Interviewer: The target is a bacterial protein annotated as "Signal peptide prediction": MPQFLARTIKLIWASPYTLLGAVVGLLGLATGGGVQRRRGAIEFHGGAVRWLLERVPGIGGAMAMTLGHTILGQTPAALDIAREHEHVHVRQFERWGPLMGPAYVGCSLWLWLCRSGRPYRDNPFEVEAYNHDDCRGPAGHDRA

The starting antibody Fv is: VH: QVQLQESGPGLVKPSETLSLTCTVSGFSVSYGSWHWVRQAPGKGLEWLGVIFQEGRTNYNTPFTSRLTISVDTSKNQFSLKLSSVTAADTAVYYCARHGHFAIAHWGQGTLVTVSS VL: EIVLTQSPDFQSVTPKEKVTITCRASQSIGPYLHWYQQKPDQSPKLLIKHTSDLESGIPSRFSGSGSGTDFTLTINSLEAEDAATYYCQQQFESPPTFGQGTKLEIK

Co-folded model of the target and the binder:
Amino acid sequence: MPQFLARTIKLIWASPYTLLGAVVGLLGLATGGGVQRRRGAIEFHGGAVRWLLERVPGIGGAMAMTLGHTILGQTPAALDIAREHEHVHVRQFERWGPLMGPAYVGCSLWLWLCRSGRPYRDNPFEVEAYNHDDCRGPAGHDRA
Amino acid sequence: QVQLQESGPGLVKPSETLSLTCTVSGFSVSYGSWHWVRQAPGKGLEWLGVIFQEGRTNYNTPFTSRLTISVDTSKNQFSLKLSSVTAADTAVYYCARHGHFAIAHWGQGTLVTVSS
Amino acid sequence: EIVLTQSPDFQSVTPKEKVTITCRASQSIGPYLHWYQQKPDQSPKLLIKHTSDLESGIPSRFSGSGSGTDFTLTINSLEAEDAATYYCQQQFESPPTFGQGTKLEIK
Repeated sequence: MPQFLARTIKLIWASPYTLLGAVVGLLGLATGGGVQRRRGAIEFHGGAVRWLLERVPGIGGAMAMTLGHTILGQTPAALDIAREHEHVHVRQFERWGPLMGPAYVGCSLWLWLCRSGRPYRDNPFEVEAYNHDDCRGPAGHDRA
Repeated sequence: QVQLQESGPGLVKPSETLSLTCTVSGFSVSYGSWHWVRQAPGKGLEWLGVIFQEGRTNYNTPFTSRLTISVDTSKNQFSLKLSSVTAADTAVYYCARHGHFAIAHWGQGTLVTVSS
Repeated sequence: EIVLTQSPDFQSVTPKEKVTITCRASQSIGPYLHWYQQKPDQSPKLLIKHTSDLESGIPSRFSGSGSGTDFTLTINSLEAEDAATYYCQQQFESPPTFGQGTKLEIK
């Protein structure tokens, strides 16, 4: 399959979340934030983006968040820190498309309701990202 | 396992250029972000700068005019050049990789002494 | 730039006792503070990231707490091997900065 065709299909498949991220990111720009492009994703920071991320439930909000092919971060430094982690999520959106939201939430809810783990940290989508951060593959094996 | 090892001259004369190389094994230097941190004898840690996989750098403000960080993907190395050194630049220099949201993989460090 | 001020600068502690080290940031950094341990002639070792998230392979006697500007590293039941200098660190705002360090010795 041609590379540009496969990339276009992935963009379309993840597009509902990419659009949502872009809307939030544009609100960030209108309120003093910034935008940049890194590694094929569009990244937004500051302004309304930071305000929203600070209010994500949990300990002090979220440093960064991925929606399709957009990444939202509190600060440019936060984006630099989280970029490797968040690009795992970009690939997850490319795989799961519109189903990514329901699948992620369903896993977290299952962990919480069954008391089988931490809703964020033990979520399979987050475990994959953390294994990548530790130089491991999706199943926890080392990478060459 | 990711391993980092600093190398370079342990003695540098004032006004010359301090040059260090970090050899990375167990992981490709083409991914992630690669940091230099130093520690003067008996003092705390001071972040110098970072190079990202796309080649973009960010240097700590006091070093902006003197510091260059670069990467050599063919040797799986990244390097530090600090020009116009003085005795104040005498320190243990560490290379490091950013891991799980924090700098987690450190080299063993190399002492560089700036002296006549 | 964000200044991190640790307290105390030095503490001599009896084994098996609880140790508390504090770190204060000059402005709010949310929960985005890390703790490092550095033994003599060794490189720093990451203990805790994001205030309370224990790094893999670190003993459970280490714990962290706090948010905003005030953070605490706690060692429950100190062991002889814990004699080291401890640093807090942030990189939420550029440039990344470290606290001045807290040296911990065994009585």

Where do they meet?

Designer: The antibody covers a helical patch around target I81 and neighbouring loops carrying M63 and T75, with charged residues along the rim. All structures and binding changes here come from computation, not experiment. Numbering runs sequentially along each chain, and residues without a heavy-chain or light-chain label are the target's.

Interviewer: What happens with heavy-chain F101D plus light-chain F92Q?

Designer: Heavy-chain F101 rests against I81, A82, H85 and Y130. Light-chain F92 contacts M63, Q74, T75 and A78, and its backbone hydrogen-bonds to T75. Computed binding goes down sharply, and no reliable pose emerges. Polar groups probably suit these largely nonpolar contacts badly, though neither replacement can be blamed individually.

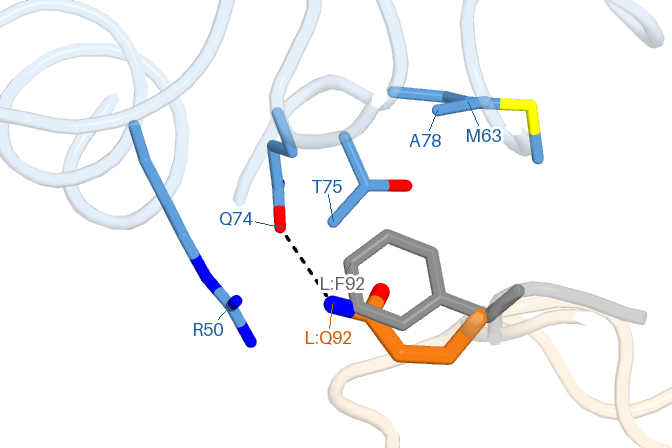
Light-chain F92Q, old side chain gray and new orange, with target residues including M63, Q74 and T75 in blue. Only one of the repeated predictions is pictured each time, with dashes for its possible hydrogen bonds; only those that persist from model to model count as bonds in the text.

Interviewer: And heavy-chain F27D with heavy-chain R56S?

Designer: The phenylalanine touches C135, while the arginine forms a salt bridge with D80 despite lying near positive R38 and R83. This mutant is a far poorer predicted binder. Its placement is uncertain, so the cause could be lost packing, the lost bridge or both.

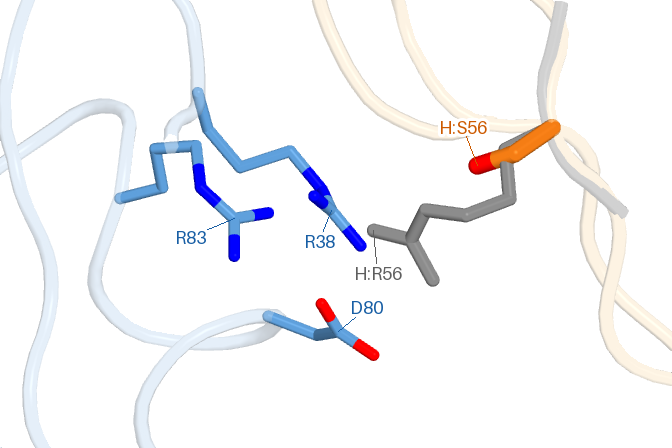
Heavy-chain R56S, overlaid on the baseline pose, with target R38, D80 and R83.

Interviewer: What about light-chain Y32K and H50M together?

Designer: The tyrosine lies against M63 and hydrogen-bonds to the backbone of G61 and M63, while the histidine only grazes M63. Computed binding falls steeply, leaving no dependable pose. Lysine may be a poor substitute for a ring beside methionine, but its effect isn't isolated.

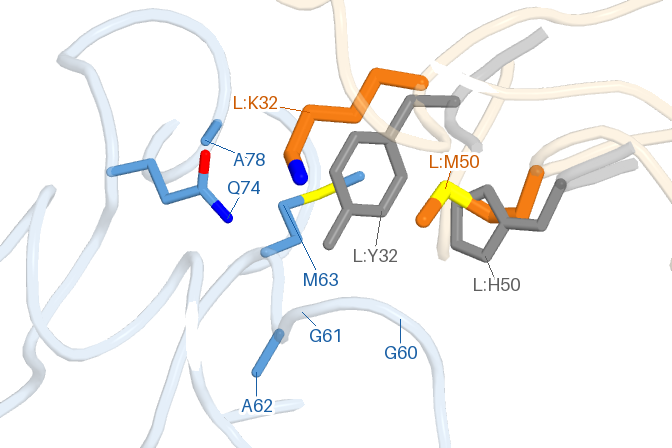
Light-chain Y32K and H50M beside the target loop from G60 to M63.

Interviewer: How does light-chain E93D fare?

Designer: The glutamate forms a salt bridge with R50. With aspartate, computed binding goes down. The new side chain merely brushes T75 and A77, and the antibody shifts, gaining some heavy-chain packing but losing hydrogen bonds to E84 and R39. Aspartate keeps the charge but, being a carbon shorter, probably cannot reach R50.

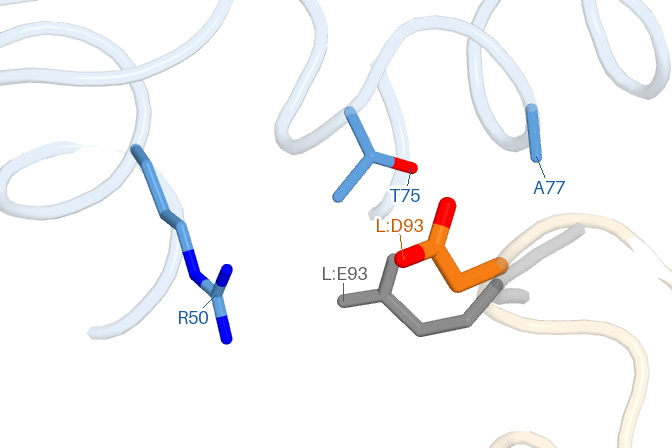
Light-chain E93D with target R50, T75 and A77.

Interviewer: And heavy-chain E54N?

Designer: This glutamate pairs with R38. The mutant is a much poorer predicted binder, with no trustworthy pose. Negative charge may be useful here, where heavy-chain R56 approaches the target's arginines, and neutral asparagine cannot supply it.

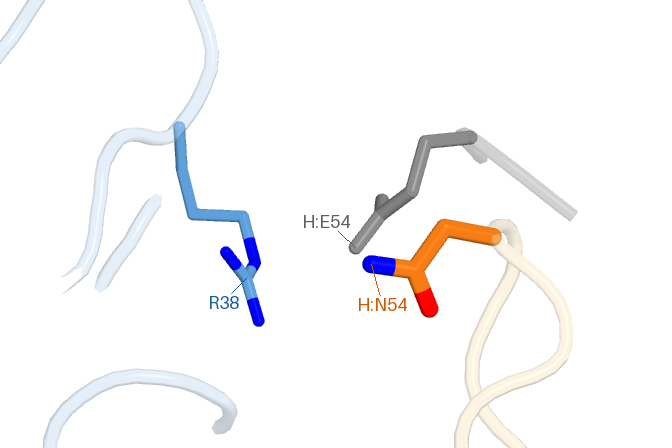
Heavy-chain E54N with target R38.

Interviewer: What about heavy-chain E54D with light-chain Y32F?

Designer: The baseline is still the starting design, with the glutamate bridging to R38 and the tyrosine bonding to the backbone of G61 and M63. Computed binding goes up, and both replacements enter the baseline.

The aspartate has no lasting target contact, while the phenylalanine stays against M63 without the hydroxyl's hydrogen bonds. Elsewhere, light-chain F92 gains contact with R50, and heavy-chain hydrogen bonds to E84 and R39 disappear. Keeping the charge and the ring seems sufficient, but the contacts don't explain the gain or show which replacement provides it.

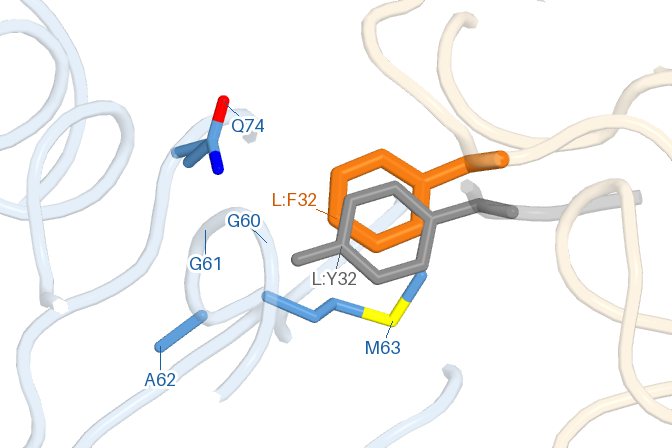
Light-chain Y32F with target G61, A62 and M63.

Interviewer: What does heavy-chain F52S do?

Designer: The ring lies against D80. Computed binding drops far below the baseline, and the complex cannot be placed with confidence. Serine is probably too small to fill the space the ring leaves.

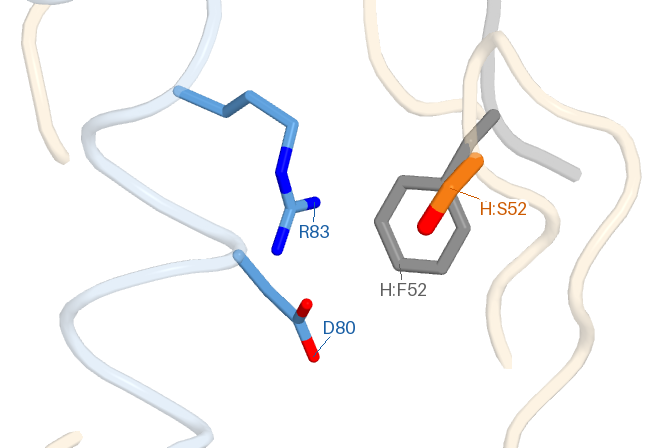
Heavy-chain F52S with target D80 and R83.

Interviewer: And light-chain F92L?

Designer: The phenylalanine now touches R50, Q74 and T75. Leucine makes a better predicted binder and joins the baseline. It keeps the Q74 and T75 packing and the backbone bond to T75, but leaves R50. Heavy-chain Q53 gains a hydrogen bond to E84, and heavy-chain H100 to D134. A smaller hydrophobic side chain may let the whole antibody settle more comfortably.

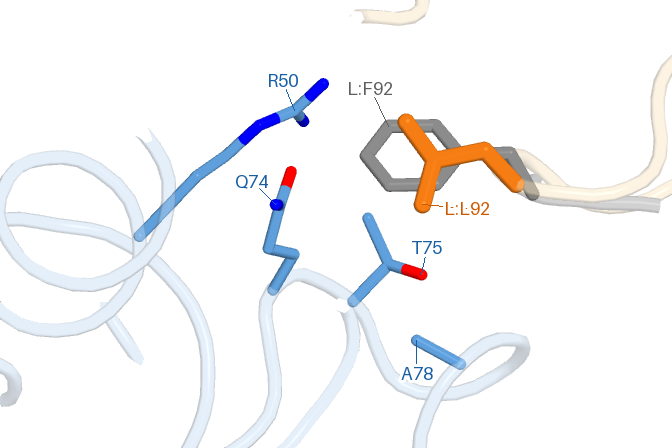
Light-chain F92L with target R50, Q74, T75 and A78.

Interviewer: What about heavy-chain H98D with light-chain L92F?

Designer: The histidine touches I81, and the leucine Q74 and T75. Here computed binding goes down. The aspartate still meets I81, while the restored ring meets R50 and T75. The pose shifts, separating heavy-chain F101 from I81 and light-chain F32 from A62. Undoing the leucine plausibly contributes, although this pair alone cannot establish that.

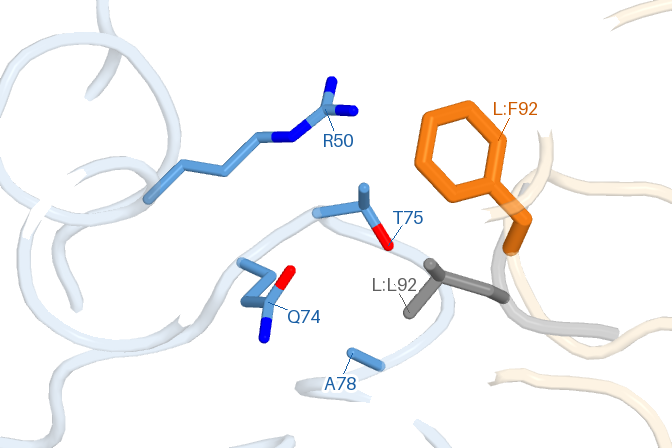
Light-chain L92F with target R50, Q74, T75 and A78.

Interviewer: How about heavy-chain Q53E?

Designer: The glutamine hydrogen-bonds to E84. Computed binding is essentially unchanged, so the baseline stays. Glutamate forms salt bridges with R39 and R136, but sits near negative E84, and heavy-chain H100 loses its bond to D134. The gains and costs probably cancel.

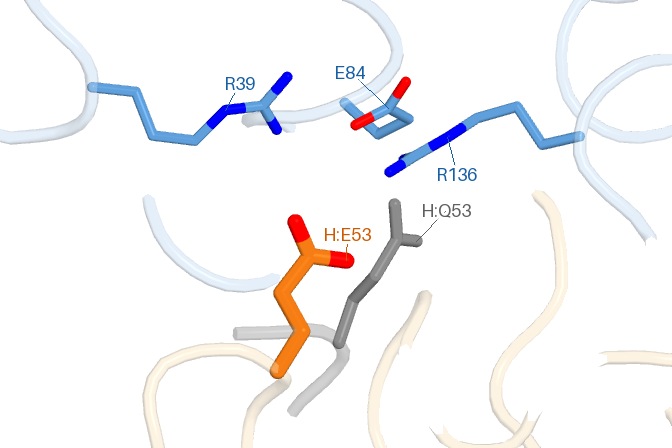
Heavy-chain Q53E with target R39, E84 and R136.

Interviewer: And light-chain D53E together with light-chain L92F?

Designer: The aspartate has no consistent target partner, and the leucine sits against Q74 and T75. The result is a far poorer predicted binder. Glutamate just skims R121, the ring contacts R50, Q74, T75 and A78, and heavy-chain R97 gains a bond to the D133 backbone. Phenylalanine again accompanies a loss, but these contacts don't account for its size.

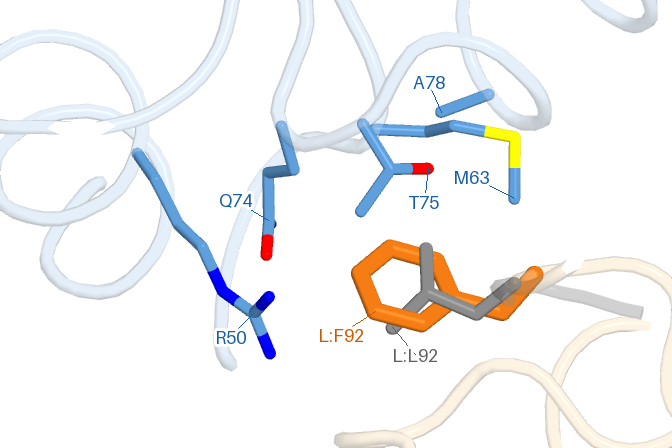
Light-chain L92F among target R50, M63, Q74, T75 and A78.

Interviewer: What does heavy-chain H98D do alone?

Designer: It replaces the histidine resting on I81. Computed binding holds about level, and the baseline keeps histidine. The aspartate makes no stable contact, while heavy-chain F27 reaches D134 and heavy-chain R97 bonds to the D133 backbone. This suggests that the earlier loss with this replacement came from light-chain L92F or from the combination.

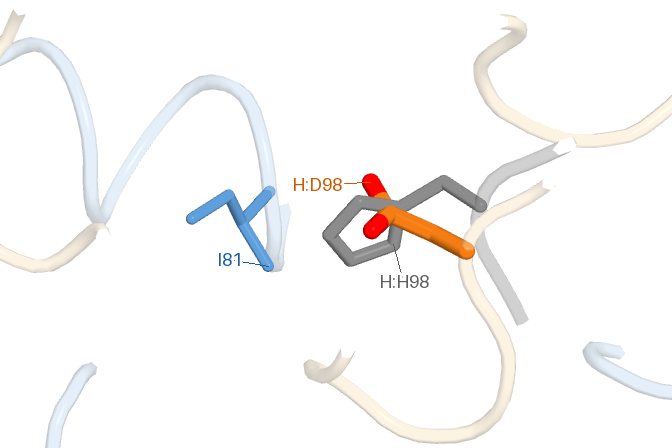
Heavy-chain H98D with target I81.

Interviewer: What about heavy-chain G99R?

Designer: The glycine has no persistent target contact. With arginine, computed binding goes up, making this the baseline. The new side chain forms a salt bridge with D134, which loses its bond to heavy-chain H100. Heavy-chain F27 also settles against D133 and D134, and heavy-chain R97 bonds to the D133 backbone. A long, positive side chain likely suits this acidic stretch.

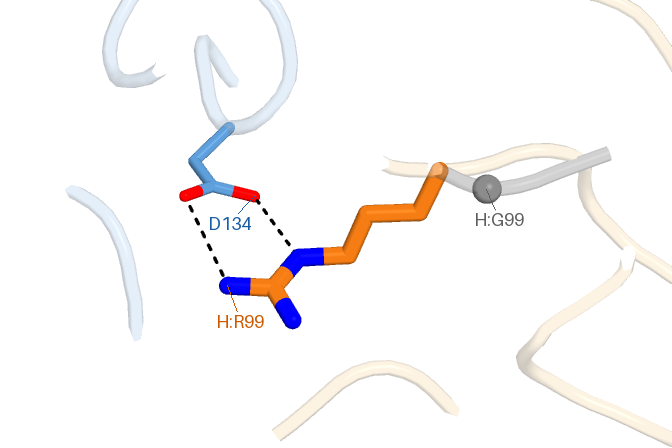
Heavy-chain G99R with target D134.

Interviewer: And heavy-chain F101W?

Designer: The phenylalanine nestles among I81, A82, H85 and Y130. Predicted binding stays about the same, so the replacement isn't kept. Tryptophan retains those contacts, reaches M63 and hydrogen-bonds to Y130. The site apparently accepts a larger ring, but phenylalanine may already provide the packing that matters.

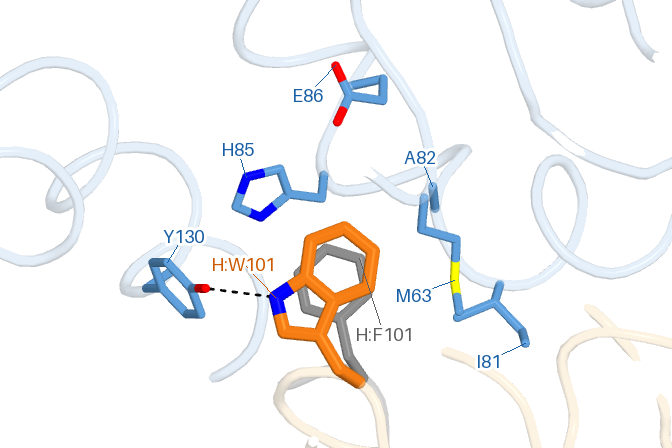
Heavy-chain F101W with target M63, I81, A82, H85 and Y130.

Interviewer: Which design comes out best overall?

Designer: The one carrying heavy-chain E54D and G99R with light-chain Y32F and F92L. It is a far better predicted binder than the start, with a confidently modelled interface: VH: QVQLQESGPGLVKPSETLSLTCTVSGFSVSYGSWHWVRQAPGKGLEWLGVIFQDGRTNYNTPFTSRLTISVDTSKNQFSLKLSSVTAADTAVYYCARHRHFAIAHWGQGTLVTVSS VL: EIVLTQSPDFQSVTPKEKVTITCRASQSIGPFLHWYQQKPDQSPKLLIKHTSDLESGIPSRFSGSGSGTDFTLTINSLEAEDAATYYCQQQLESPPTFGQGTKLEIK

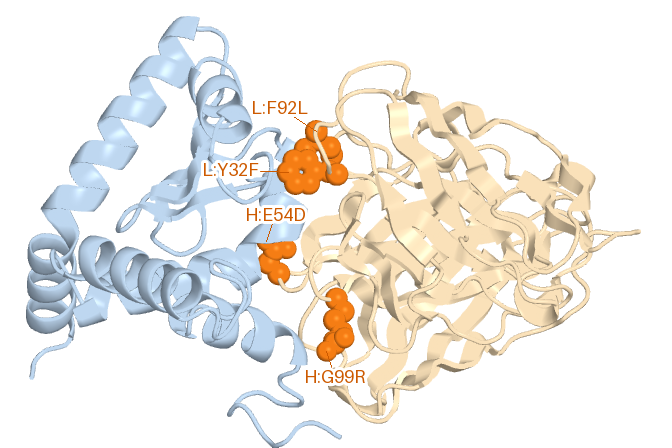
The final complex, target pale blue and antibody pale orange, with side chains that differ from the start as orange spheres.

Interviewer: So what does this target want from a binder?

Designer: The predictions favor nonpolar packing surrounded by well-placed charges. That means aromatic rings at heavy-chain 101 against I81 and Y130, at heavy-chain 52 against D80, and at light-chain 32 against M63, where the hydroxyl seems dispensable. At light-chain 92, beside Q74 and T75, they prefer leucine to phenylalanine.

Around the rim, they favor arginine at heavy-chain 99 for D134, glutamate at light-chain 93 to reach R50, and an acid at heavy-chain 54. Heavy-chain F27 and R56 look worth keeping, though they are only replaced together.

They argue against exchanging the packing residues for small or polar ones, shortening light-chain E93 or neutralizing heavy-chain 54. Extra contacts alone need not raise computed binding, as when new salt bridges come with an acid placed beside E84.